Substitutions in an Antibody Fv Against a YopX Domain Protein

The target's only tryptophan sits on a helix at the edge of the site studied here, a broad aromatic side chain among smaller and more polar neighbors. The target is a YopX protein domain-containing protein from Bacillota, and the sequence shown may be only one domain of it. The binder is an antibody Fv, made of a heavy chain (HC) and a light chain (LC). Every structure and every outcome described below was computed, not measured, and whether any of these designs truly binds is unknown.

Target sequence: MRMKTGKYYIGDPCYVVEDQNDWIKLLEDTNYFENKNQSYKGQPIYCGGTAYGDGCYESNKGKCYGVDAGLLGIMPVEVIDIPETEAEFLGSIETFDKDFDVEIGKGLFIFGDIIIDTRE

Starting antibody sequence: VH: QVQLQQPGAELVKPGASVRLSCKASGYFFMKKSIYWVRQRPGQGLQSIGGINVTINKENFNERFKTKATLTVDKSSSIAYLQLNSLTSEDSAVYYCTRKTVIRLGTYYDYWGQGTLVTVSA VL: DIQMTQTTSSLSASLGDRVTISCRASQDISNRLNWYQQKPDGTVKLLIYYASNLYSGVSSRFSGSGSGTDYSLTIKNLEQEDIATYFCQQMRKHPLTFGGGTKLEIK

Predicted complex (target, then binder):
């Protein structure tokens, strides 16, 4: 999947979707993030299940990502429901200066040059 | 306000099964895991395992994986612990609790009042 | 499994005292250590997380310290409501094991 240049939240989407009805609708619309094409508030997103559910998973860059819903994903900062200054402690805020590739499968998460392998 | 409601007691016969309920309210049930903890009479707390409600994935203490089954009813916000092939050694208080993951770690921030299971002939 | 040991199972103290409860892990848990209070009626509450962080709404009379394998909970200016059993729990590695508990009584 190809994402446009911009600023993104990487982390568990449950932390940045505040309204319960929005969260339930997002889960239903994406078939619990099993669908290949995902959107939130009219913008492309891409999230998927971690290998072991909730926990803390480290990226190739040494960042530990806390996960409550058993999910990791990437969302444009424009659509997250909390300030970036809070989101950066729940996941990471990343700027991509060029279009980049995203891949999620079998507990492996690739967001451009950021790799989170939740199988380890 | 966050609450986890459990029935106060269950009386069961040896060899039977029992299903313990934990009704959650005051937070988004679909965002946090539910964990179960056993306390035998006069003893400490022992982790049983938990279930990630969002993806319906269990994480068991290996000691309990054949004794126990964890399920959820998402529409009713109820987590269940089923205990099988009960013996007197299964007589205990069983707590449900909510697991929260934060940057610095994890913790059980809300607890049910516990269900006393008594296994007697 | 990581074994958590609270060598003192029971402790008597007077109102206004300072008490310290110890907890030892069988291996390094890198401050992934929580403290819980269980009241006589069975009610359980989180007090301290990540070895030394006070949970929201918990009295500042409670504090946690330690690192590596050795941790402690300190209660100062002991009050009647502090009668409880105190459990440590490691969060480093599944299963998330508890110490055996330390029962605090007032003389």
């Amino acid at each position: 999947m190809r994402m446009k240049t911009g600023k993104y939240y990487i982390g568990d989407p449950c932390y940045v979707v505040e309204d319960q009805n929005d969260w339930i609708k997002l889960l239903e619309d994406t078939n619990y993030f099993e669908n290949k094409n995902q959107s939130y508030k009219g913008q492309p997103i891409y999230c998927g299940g971690t290998a072991y559910g909730d926990g803390c998973y480290e990226s190739n860059k040494g960042k530990c990502y806390g996960v409550d819903a058993g999910l990791l994903g990437i969302m444009p900062v424009e659509v997250i429901d909390i300030p970036e200054t809070e989101a950066e402690f729940l996941g990471s805020i990343e700027t991509f200066d060029k279009d980049f590739d995203v891949e999620i499968g079998k507990g492996l998460f690739i967001f451009g040059d950021i790799i989170i392998d939740t199988r380890e | 306000q966050v609450q986890l409601q459990q029935p106060g007691a269950e009386l069961v016969k040896p060899g039977a099964s029992v299903r313990l309920s934990c009704k959650a309210s005051g937070y988004f049930f679909m965002k946090k895991s539910i964990y179960w903890v056993r306390q035998r009479p006069g003893q400490g707390l022992q982790s049983i395992g938990g279930i990630n409600v969002t993806i319906n994935k269990e994480n068991f203490n290996e000691r309990f994986k054949t004794k126990a089954t964890l399920t959820v009813d998402k529409s009713s916000s109820i987590a269940y612990l089923q205990l099988n092939s009960l013996t007197s050694e299964d007589s205990a208080v069983y707590y449900c609790t909510r697991k929260t993951v934060i940057r610095l770690g994890t913790y059980y921030d809300y607890w049910g009042q516990g269900t006393l299971v008594t296994v007697s002939a | 499994d990581i074994q958590m040991t609270q060598t003192t199972s029971s402790l008597s103290a007077s109102l206004g005292d300072r008490v310290t409860i110890s907890c030892r892990a069988s291996q390094d848990i890198s401050n992934r250590l929580n403290w819980y209070q269980q009241k006589p009626d069975g009610t359980v509450k989180l007090l301290i997380y990540y070895a030394s962080n006070l949970y929201s709404g918990v009295s500042s009379r409670f504090s946690g310290s330690g690192s590596g394998t050795d941790y402690s909970l300190t209660i100062k200016n002991l009050e009647q409501e502090d009668i409880a059993t105190y459990f440590c729990q490691q969060m480093r590695k599944h299963p998330l094991t508890f110490g055996g508990g330390t029962k605090l009584e007032i003389k």

Antibody residues carry the prefix HC or LC and are numbered sequentially along each chain. The tryptophan was target Trp23. In the starting model, the backbone of HC Met30 hydrogen-bonded to it, and HC Lys31 lay against it while its side chain hydrogen-bonded to the backbone of target Cys14 and Val17. Farther along, the site turned acidic: HC Lys99 formed a salt bridge with target Asp54, and HC Lys32 formed one with target Asp68. HC Val101 filled a spot lined by target Gly55 and Gly66, and HC Lys57 lay on target Tyr52. This design was the first baseline.

The first candidate carried the substitution HC Lys57Ile, in CDR-H2. Its predicted effect on affinity was beneficial. HC Lys57 had rested on target Tyr52 and used its side chain to hydrogen-bond to the backbone of target Ala51. HC Ile57 gave up that bond but kept the contact with Tyr52, and the side chain of nearby HC Asn59 now hydrogen-bonded to the backbone of Tyr52. A likely reason is that a greasy side chain suits an aromatic neighbor better than a charged one, which gives up water to sit there. HC Ile57 entered the baseline.

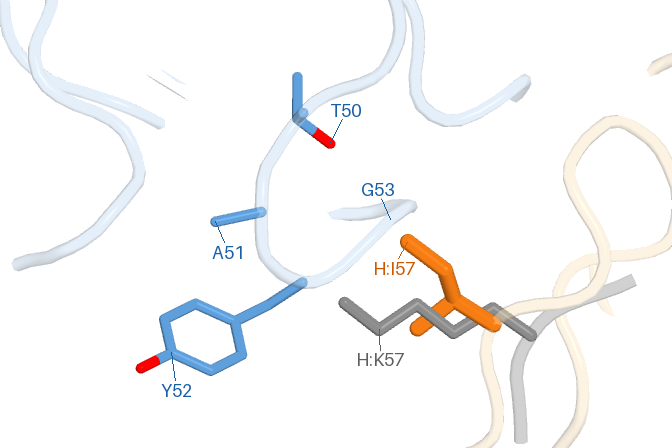
Close-up of HC Lys57Ile, with the old side chain in gray, the new one in orange, and target residues Thr50, Ala51, Tyr52 and Gly53 in blue. The close-ups each come from a single predicted structure, whose polar contacts are dashed; a bond that most other predictions lack is treated as absent in the text.

The second candidate combined HC Tyr35Ser/HC Ile57His/HC Thr100Asn, in CDR-H1, CDR-H2 and CDR-H3. With these substitutions, the binder was expected to bind far less tightly. In the baseline, HC Ile57 lay on target Tyr52, while HC Tyr35 and HC Thr100 made only marginal contact with target Asp54 and Asp68. No reliable pose was predicted for the variant, so its new contacts are unknown. Swapping a greasy side chain for polar histidine beside Tyr52 may have contributed, but the three changes cannot be separated. The baseline stood.

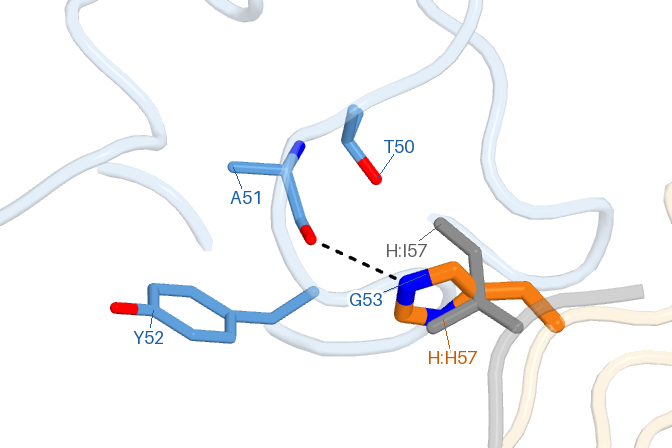
Close-up of HC Ile57His beside target residues Thr50, Ala51, Tyr52 and Gly53.

The third candidate returned to the same CDR-H2 position alone, with HC Ile57Asn. It was likely a much poorer binder than the baseline, according to the prediction. HC Asn57 lost the contact with target Tyr52 and instead used its side chain to hydrogen-bond to the backbone of target Gly53. Elsewhere, HC Met30 lost its backbone hydrogen bond to target Trp23 and its contact with target Ile24, and the backbone pairing of HC Lys31 with target Ala69 disappeared. The new polar bond probably did not repay the lost greasy contact. HC Ile57 was kept.

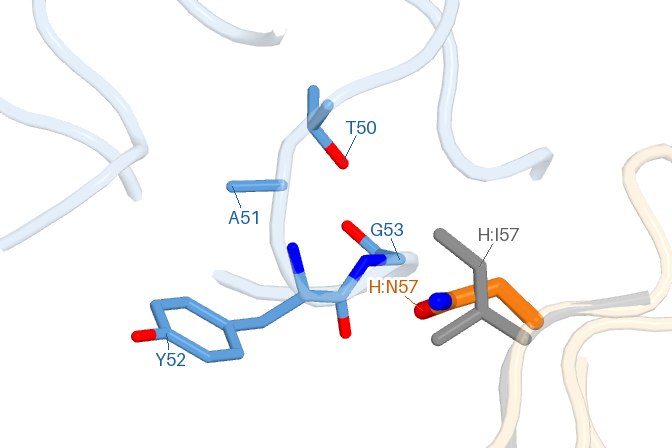
Close-up of HC Ile57Asn beside target residues Thr50, Ala51, Tyr52 and Gly53.

The fourth candidate joined HC Lys31Arg/HC Tyr35Leu/HC Asn59Asp, two changes in CDR-H1 and one in CDR-H2. For this variant, predicted binding to the target deteriorated badly. HC Lys31 had hydrogen-bonded through its side chain to the backbone of target Cys14 and Val17, packed against Cys14 and Trp23, and paired backbone to backbone with target Ala69. HC Asn59 had hydrogen-bonded to the backbone of target Tyr52, and HC Tyr35 had made slight contact with target Asp54. No dependable pose was available for the variant. Arginine keeps the positive charge of lysine but is bulkier, which may have mattered; the combination does not show which change did the harm. All three were dropped.

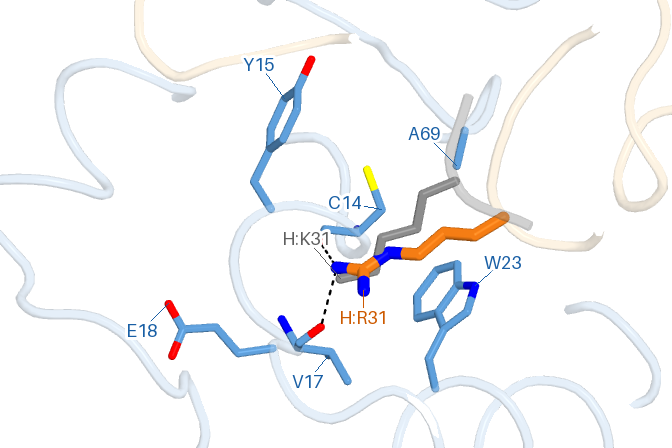
Close-up of HC Lys31Arg beside target residues Cys14, Tyr15, Val17, Glu18, Trp23 and Ala69.

The fifth candidate carried HC Phe28Ile, at the edge of CDR-H1. Per the model, binding moved upward relative to the baseline. HC Phe28 had touched target Asp19 and Gln20; HC Ile28 kept only the contact with Gln20. The smaller side chain may have suited this spot better, and it no longer set a greasy ring against the charged Asp19. HC Ile28 joined HC Ile57 in the baseline.

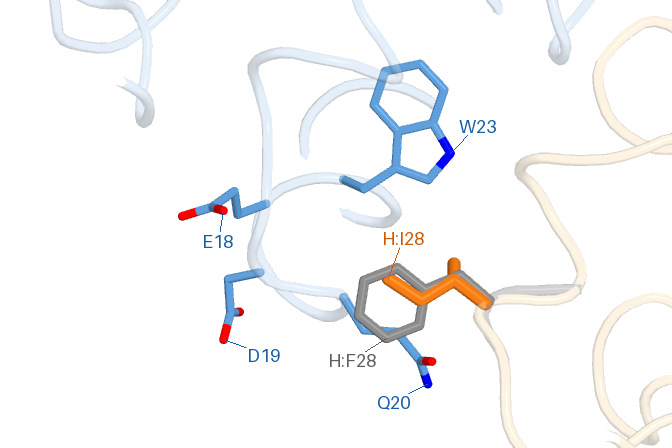
Close-up of HC Phe28Ile beside target residues Glu18, Asp19, Gln20 and Trp23.

The sixth candidate carried HC Thr54Gln, in CDR-H2. Predicted binding to the target was greatly reduced, tentatively. HC Thr54 had been a compact side chain set against target Leu27 and Ala69. The glutamine variant gave no trustworthy pose, but a longer, more polar side chain was probably a poor match for those two nonpolar neighbors. HC Thr54 remained.

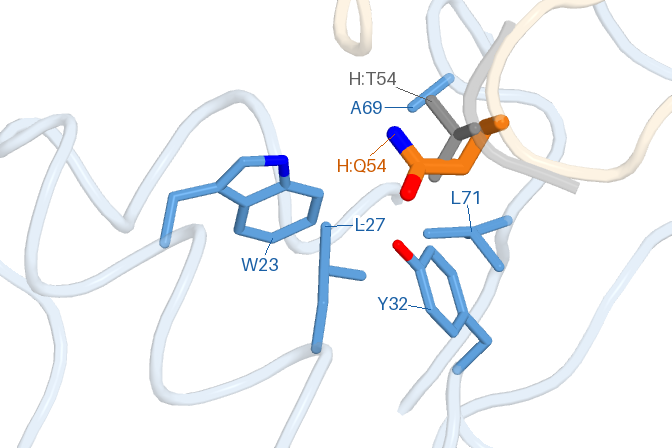
Close-up of HC Thr54Gln beside target residues Trp23, Leu27, Tyr32, Ala69 and Leu71.

The seventh candidate carried HC Ile28Arg, back at the edge of CDR-H1. Its predicted effect on affinity was strongly detrimental. HC Ile28 had lain against target Gln20, and no reliable pose showed where the arginine went. The contacts do not explain the result: with target Glu18 and Asp19 close by, a positive charge might have been expected to help. HC Ile28 was retained.

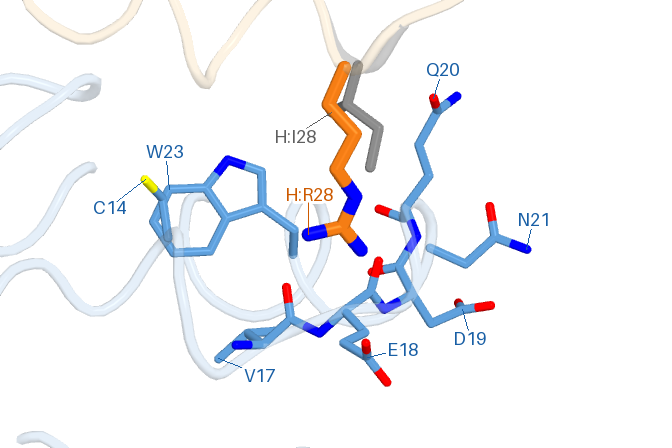
Close-up of HC Ile28Arg, laid onto the earlier design's pose, beside target residues Cys14, Val17, Glu18, Asp19, Gln20, Asn21 and Trp23.

The eighth candidate carried HC Lys31Val, in CDR-H1. With it, the binder was expected to bind far less tightly. As before, the baseline lysine used its side chain to hydrogen-bond to the backbone of target Cys14 and Val17 and lay against Trp23. The model offered no firm pose for the variant, but valine has no polar group on its side chain and could not have made those bonds, which probably accounts for much of the loss. HC Lys31 stayed.

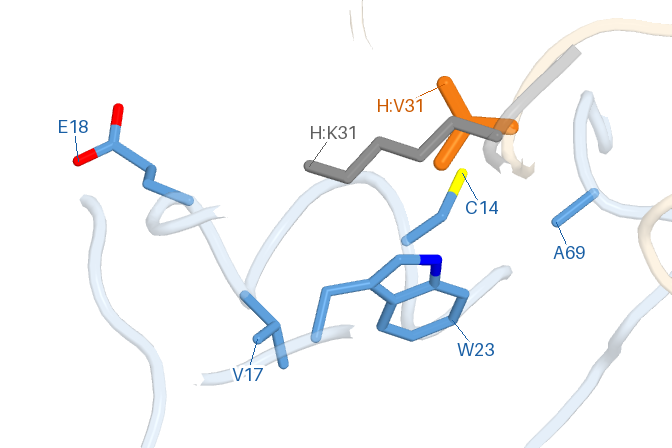
Close-up of HC Lys31Val, laid onto the earlier design's pose, beside target residues Cys14, Val17, Glu18, Trp23 and Ala69.

The ninth candidate carried HC Val101Arg, in CDR-H3. It was likely a far poorer binder than the baseline, by the model's estimate. The backbone of HC Val101 had hydrogen-bonded to target Tyr15 and Asp68, while its side chain packed among target Asp54, Gly55, Gly66, Val67 and Asp68. No settled pose emerged for arginine. Its size was the probable problem in a space that valine already filled, even with acidic residues nearby. HC Val101 was kept.

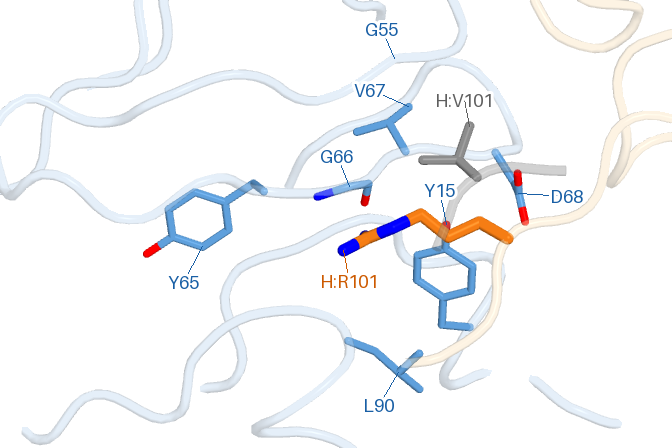
Close-up of HC Val101Arg beside target residues Tyr15, Gly55, Tyr65, Gly66, Val67, Asp68 and Leu90.

The tenth candidate carried HC Met30Leu, in CDR-H1. For this variant, predicted binding to the target improved. The backbone hydrogen bond to target Trp23 and the packing on target Leu27 were preserved, whereas the contact with target Ile24 was lost, as was that of HC Ile55 with target Leu71. The contacts alone therefore do not explain the gain; leucine's stiffer side chain may have paid a smaller cost on being held in place. HC Leu30 entered the baseline.

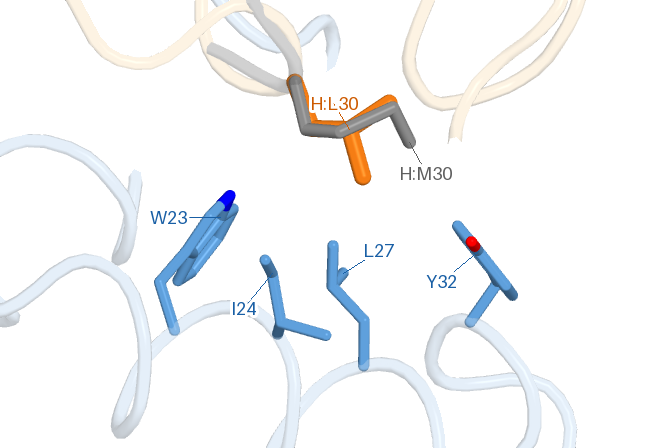
Close-up of HC Met30Leu beside target residues Trp23, Ile24, Leu27 and Tyr32.

The eleventh candidate carried HC Ile57Val, in CDR-H2. Per the model, binding moved neither up nor down relative to the baseline. HC Val57 stayed on target Tyr52 and also touched target Gly53. HC Ile55 gained contacts with target Gly49 and Leu71, and the side chain of HC Asn59 hydrogen-bonded to the backbone of Tyr52. Valine and isoleucine are both branched and greasy, which probably explains why they were nearly interchangeable. The baseline kept isoleucine.

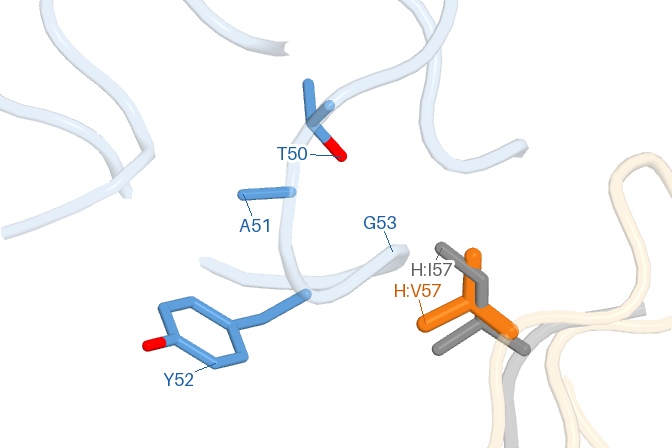
Close-up of HC Ile57Val beside target residues Thr50, Ala51, Tyr52 and Gly53.

The twelfth candidate carried HC Lys31Phe, in CDR-H1. Predicted binding to the target was greatly reduced, tentatively. An aromatic ring might have been expected to suit target Trp23, but phenylalanine, like valine, cannot replace the lysine side chain's hydrogen bonds to the backbone of target Cys14 and Val17. That loss is the likely reason, though no reliable pose was predicted. HC Lys31 stayed again.

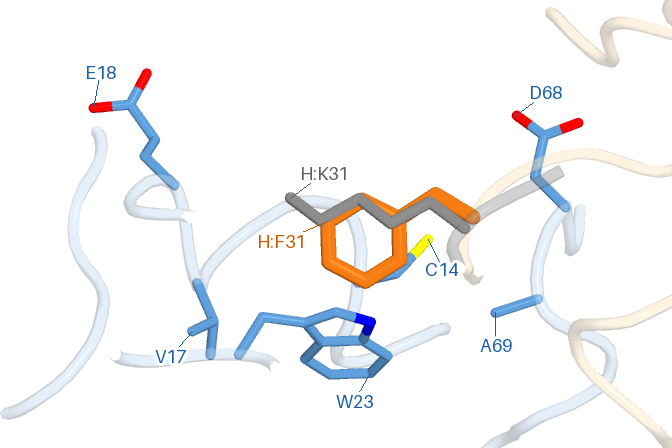
Close-up of HC Lys31Phe, laid onto the earlier design's pose, beside target residues Cys14, Val17, Glu18, Trp23, Asp68 and Ala69.

The thirteenth candidate carried HC Thr54Trp, in CDR-H2. Its predicted effect on affinity was strongly detrimental. Locally, tryptophan seemed to gain: it kept the contacts with target Leu27 and Ala69, added target Leu71, and hydrogen-bonded through its side chain to the backbone of Ala69. Around it, however, HC Lys31 lost its backbone pairing with Ala69, HC Lys32 lost its packing on target Asp68, and HC Asn52 lost its hydrogen bond to the backbone of Asp68. The bulk of the new side chain probably disturbed its neighbors. HC Thr54 remained.

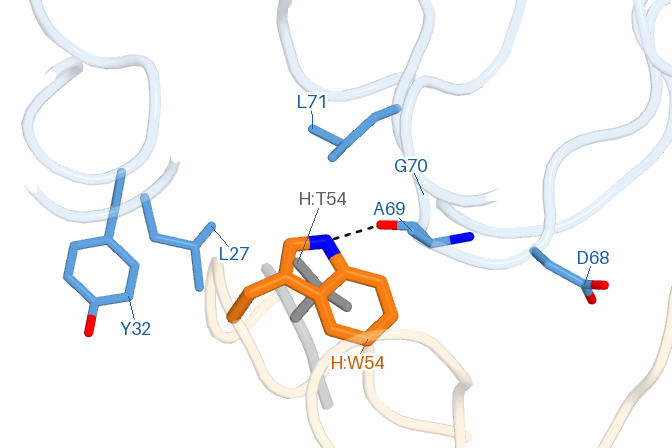
Close-up of HC Thr54Trp beside target residues Leu27, Tyr32, Asp68, Ala69, Gly70 and Leu71.

The fourteenth candidate combined HC Thr54Val/HC Arg103Gly/LC His94Arg, in CDR-H2, CDR-H3 and CDR-L3. With these substitutions, the binder was expected to bind more tightly. HC Val54 lay against target Tyr32 and Ala69, where threonine had touched Leu27 and Ala69. HC Arg103 had packed on target Phe89 and hydrogen-bonded to the backbone of Glu88 and Phe89, but it also sat near the like charge of target Lys63; glycine made no steady contact. LC Arg94 reached target Tyr52, which LC His94 had not. HC Tyr35 also gained a hydrogen bond to target Asp54. Relief of the charge repulsion is one plausible contribution, but the three changes were never separated. All three entered the baseline.

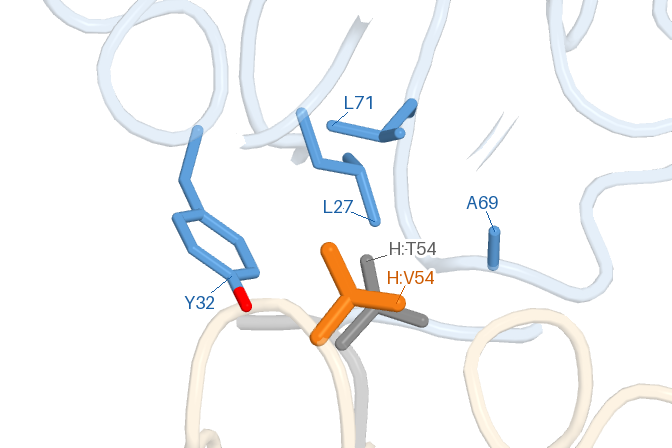
Close-up of HC Thr54Val beside target residues Leu27, Tyr32, Ala69 and Leu71.

That design was the best of the series, and it was predicted to bind far better than the starting antibody. It carried HC Phe28Ile, HC Met30Leu, HC Thr54Val, HC Lys57Ile, HC Arg103Gly and LC His94Arg.

Best design sequence: VH: QVQLQQPGAELVKPGASVRLSCKASGYIFLKKSIYWVRQRPGQGLQSIGGINVVINIENFNERFKTKATLTVDKSSSIAYLQLNSLTSEDSAVYYCTRKTVIGLGTYYDYWGQGTLVTVSA VL: DIQMTQTTSSLSASLGDRVTISCRASQDISNRLNWYQQKPDGTVKLLIYYASNLYSGVSSRFSGSGSGTDYSLTIKNLEQEDIATYFCQQMRKRPLTFGGGTKLEIK

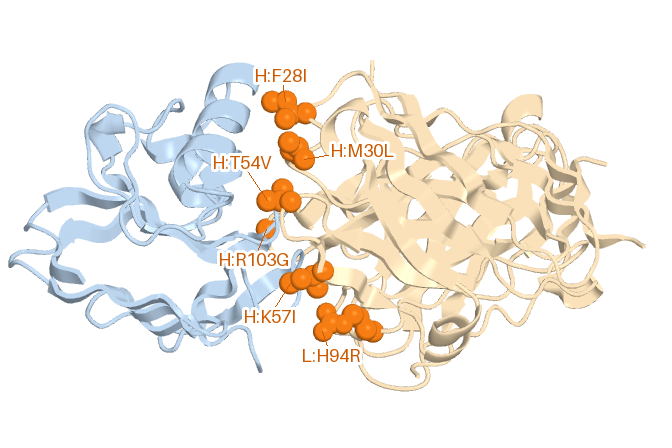
The whole complex, with the target in pale blue, the binder in pale orange, and the side chains that differ from the starting design as orange spheres.

Taken together, the predictions favored a binder that matched each part of this target with a different kind of side chain. Beside target Trp23, HC position 31 called for lysine: valine and phenylalanine each failed alone, and arginine failed in a combination that leaves its own effect uncertain. HC position 30 favored leucine over methionine. At HC position 57, against target Tyr52, isoleucine or valine was preferred; asparagine was poor, and histidine was doubtful because it was tried only with other changes. HC position 28 favored isoleucine over phenylalanine and did not tolerate arginine.

At HC position 54, a small side chain was the safer choice near target Ala69. Glutamine and tryptophan were both unfavorable, while valine appeared only within a successful combination. HC position 101 called for valine rather than arginine beside target Gly55 and Gly66. The acidic residues Asp54 and Asp68 were met by HC Lys99 and HC Lys32, which were never varied, so keeping them is a reasonable inference rather than a tested result. The predictions advised against bulky or polar replacements in the tight, greasy spots, and against giving up the lysine at HC position 31.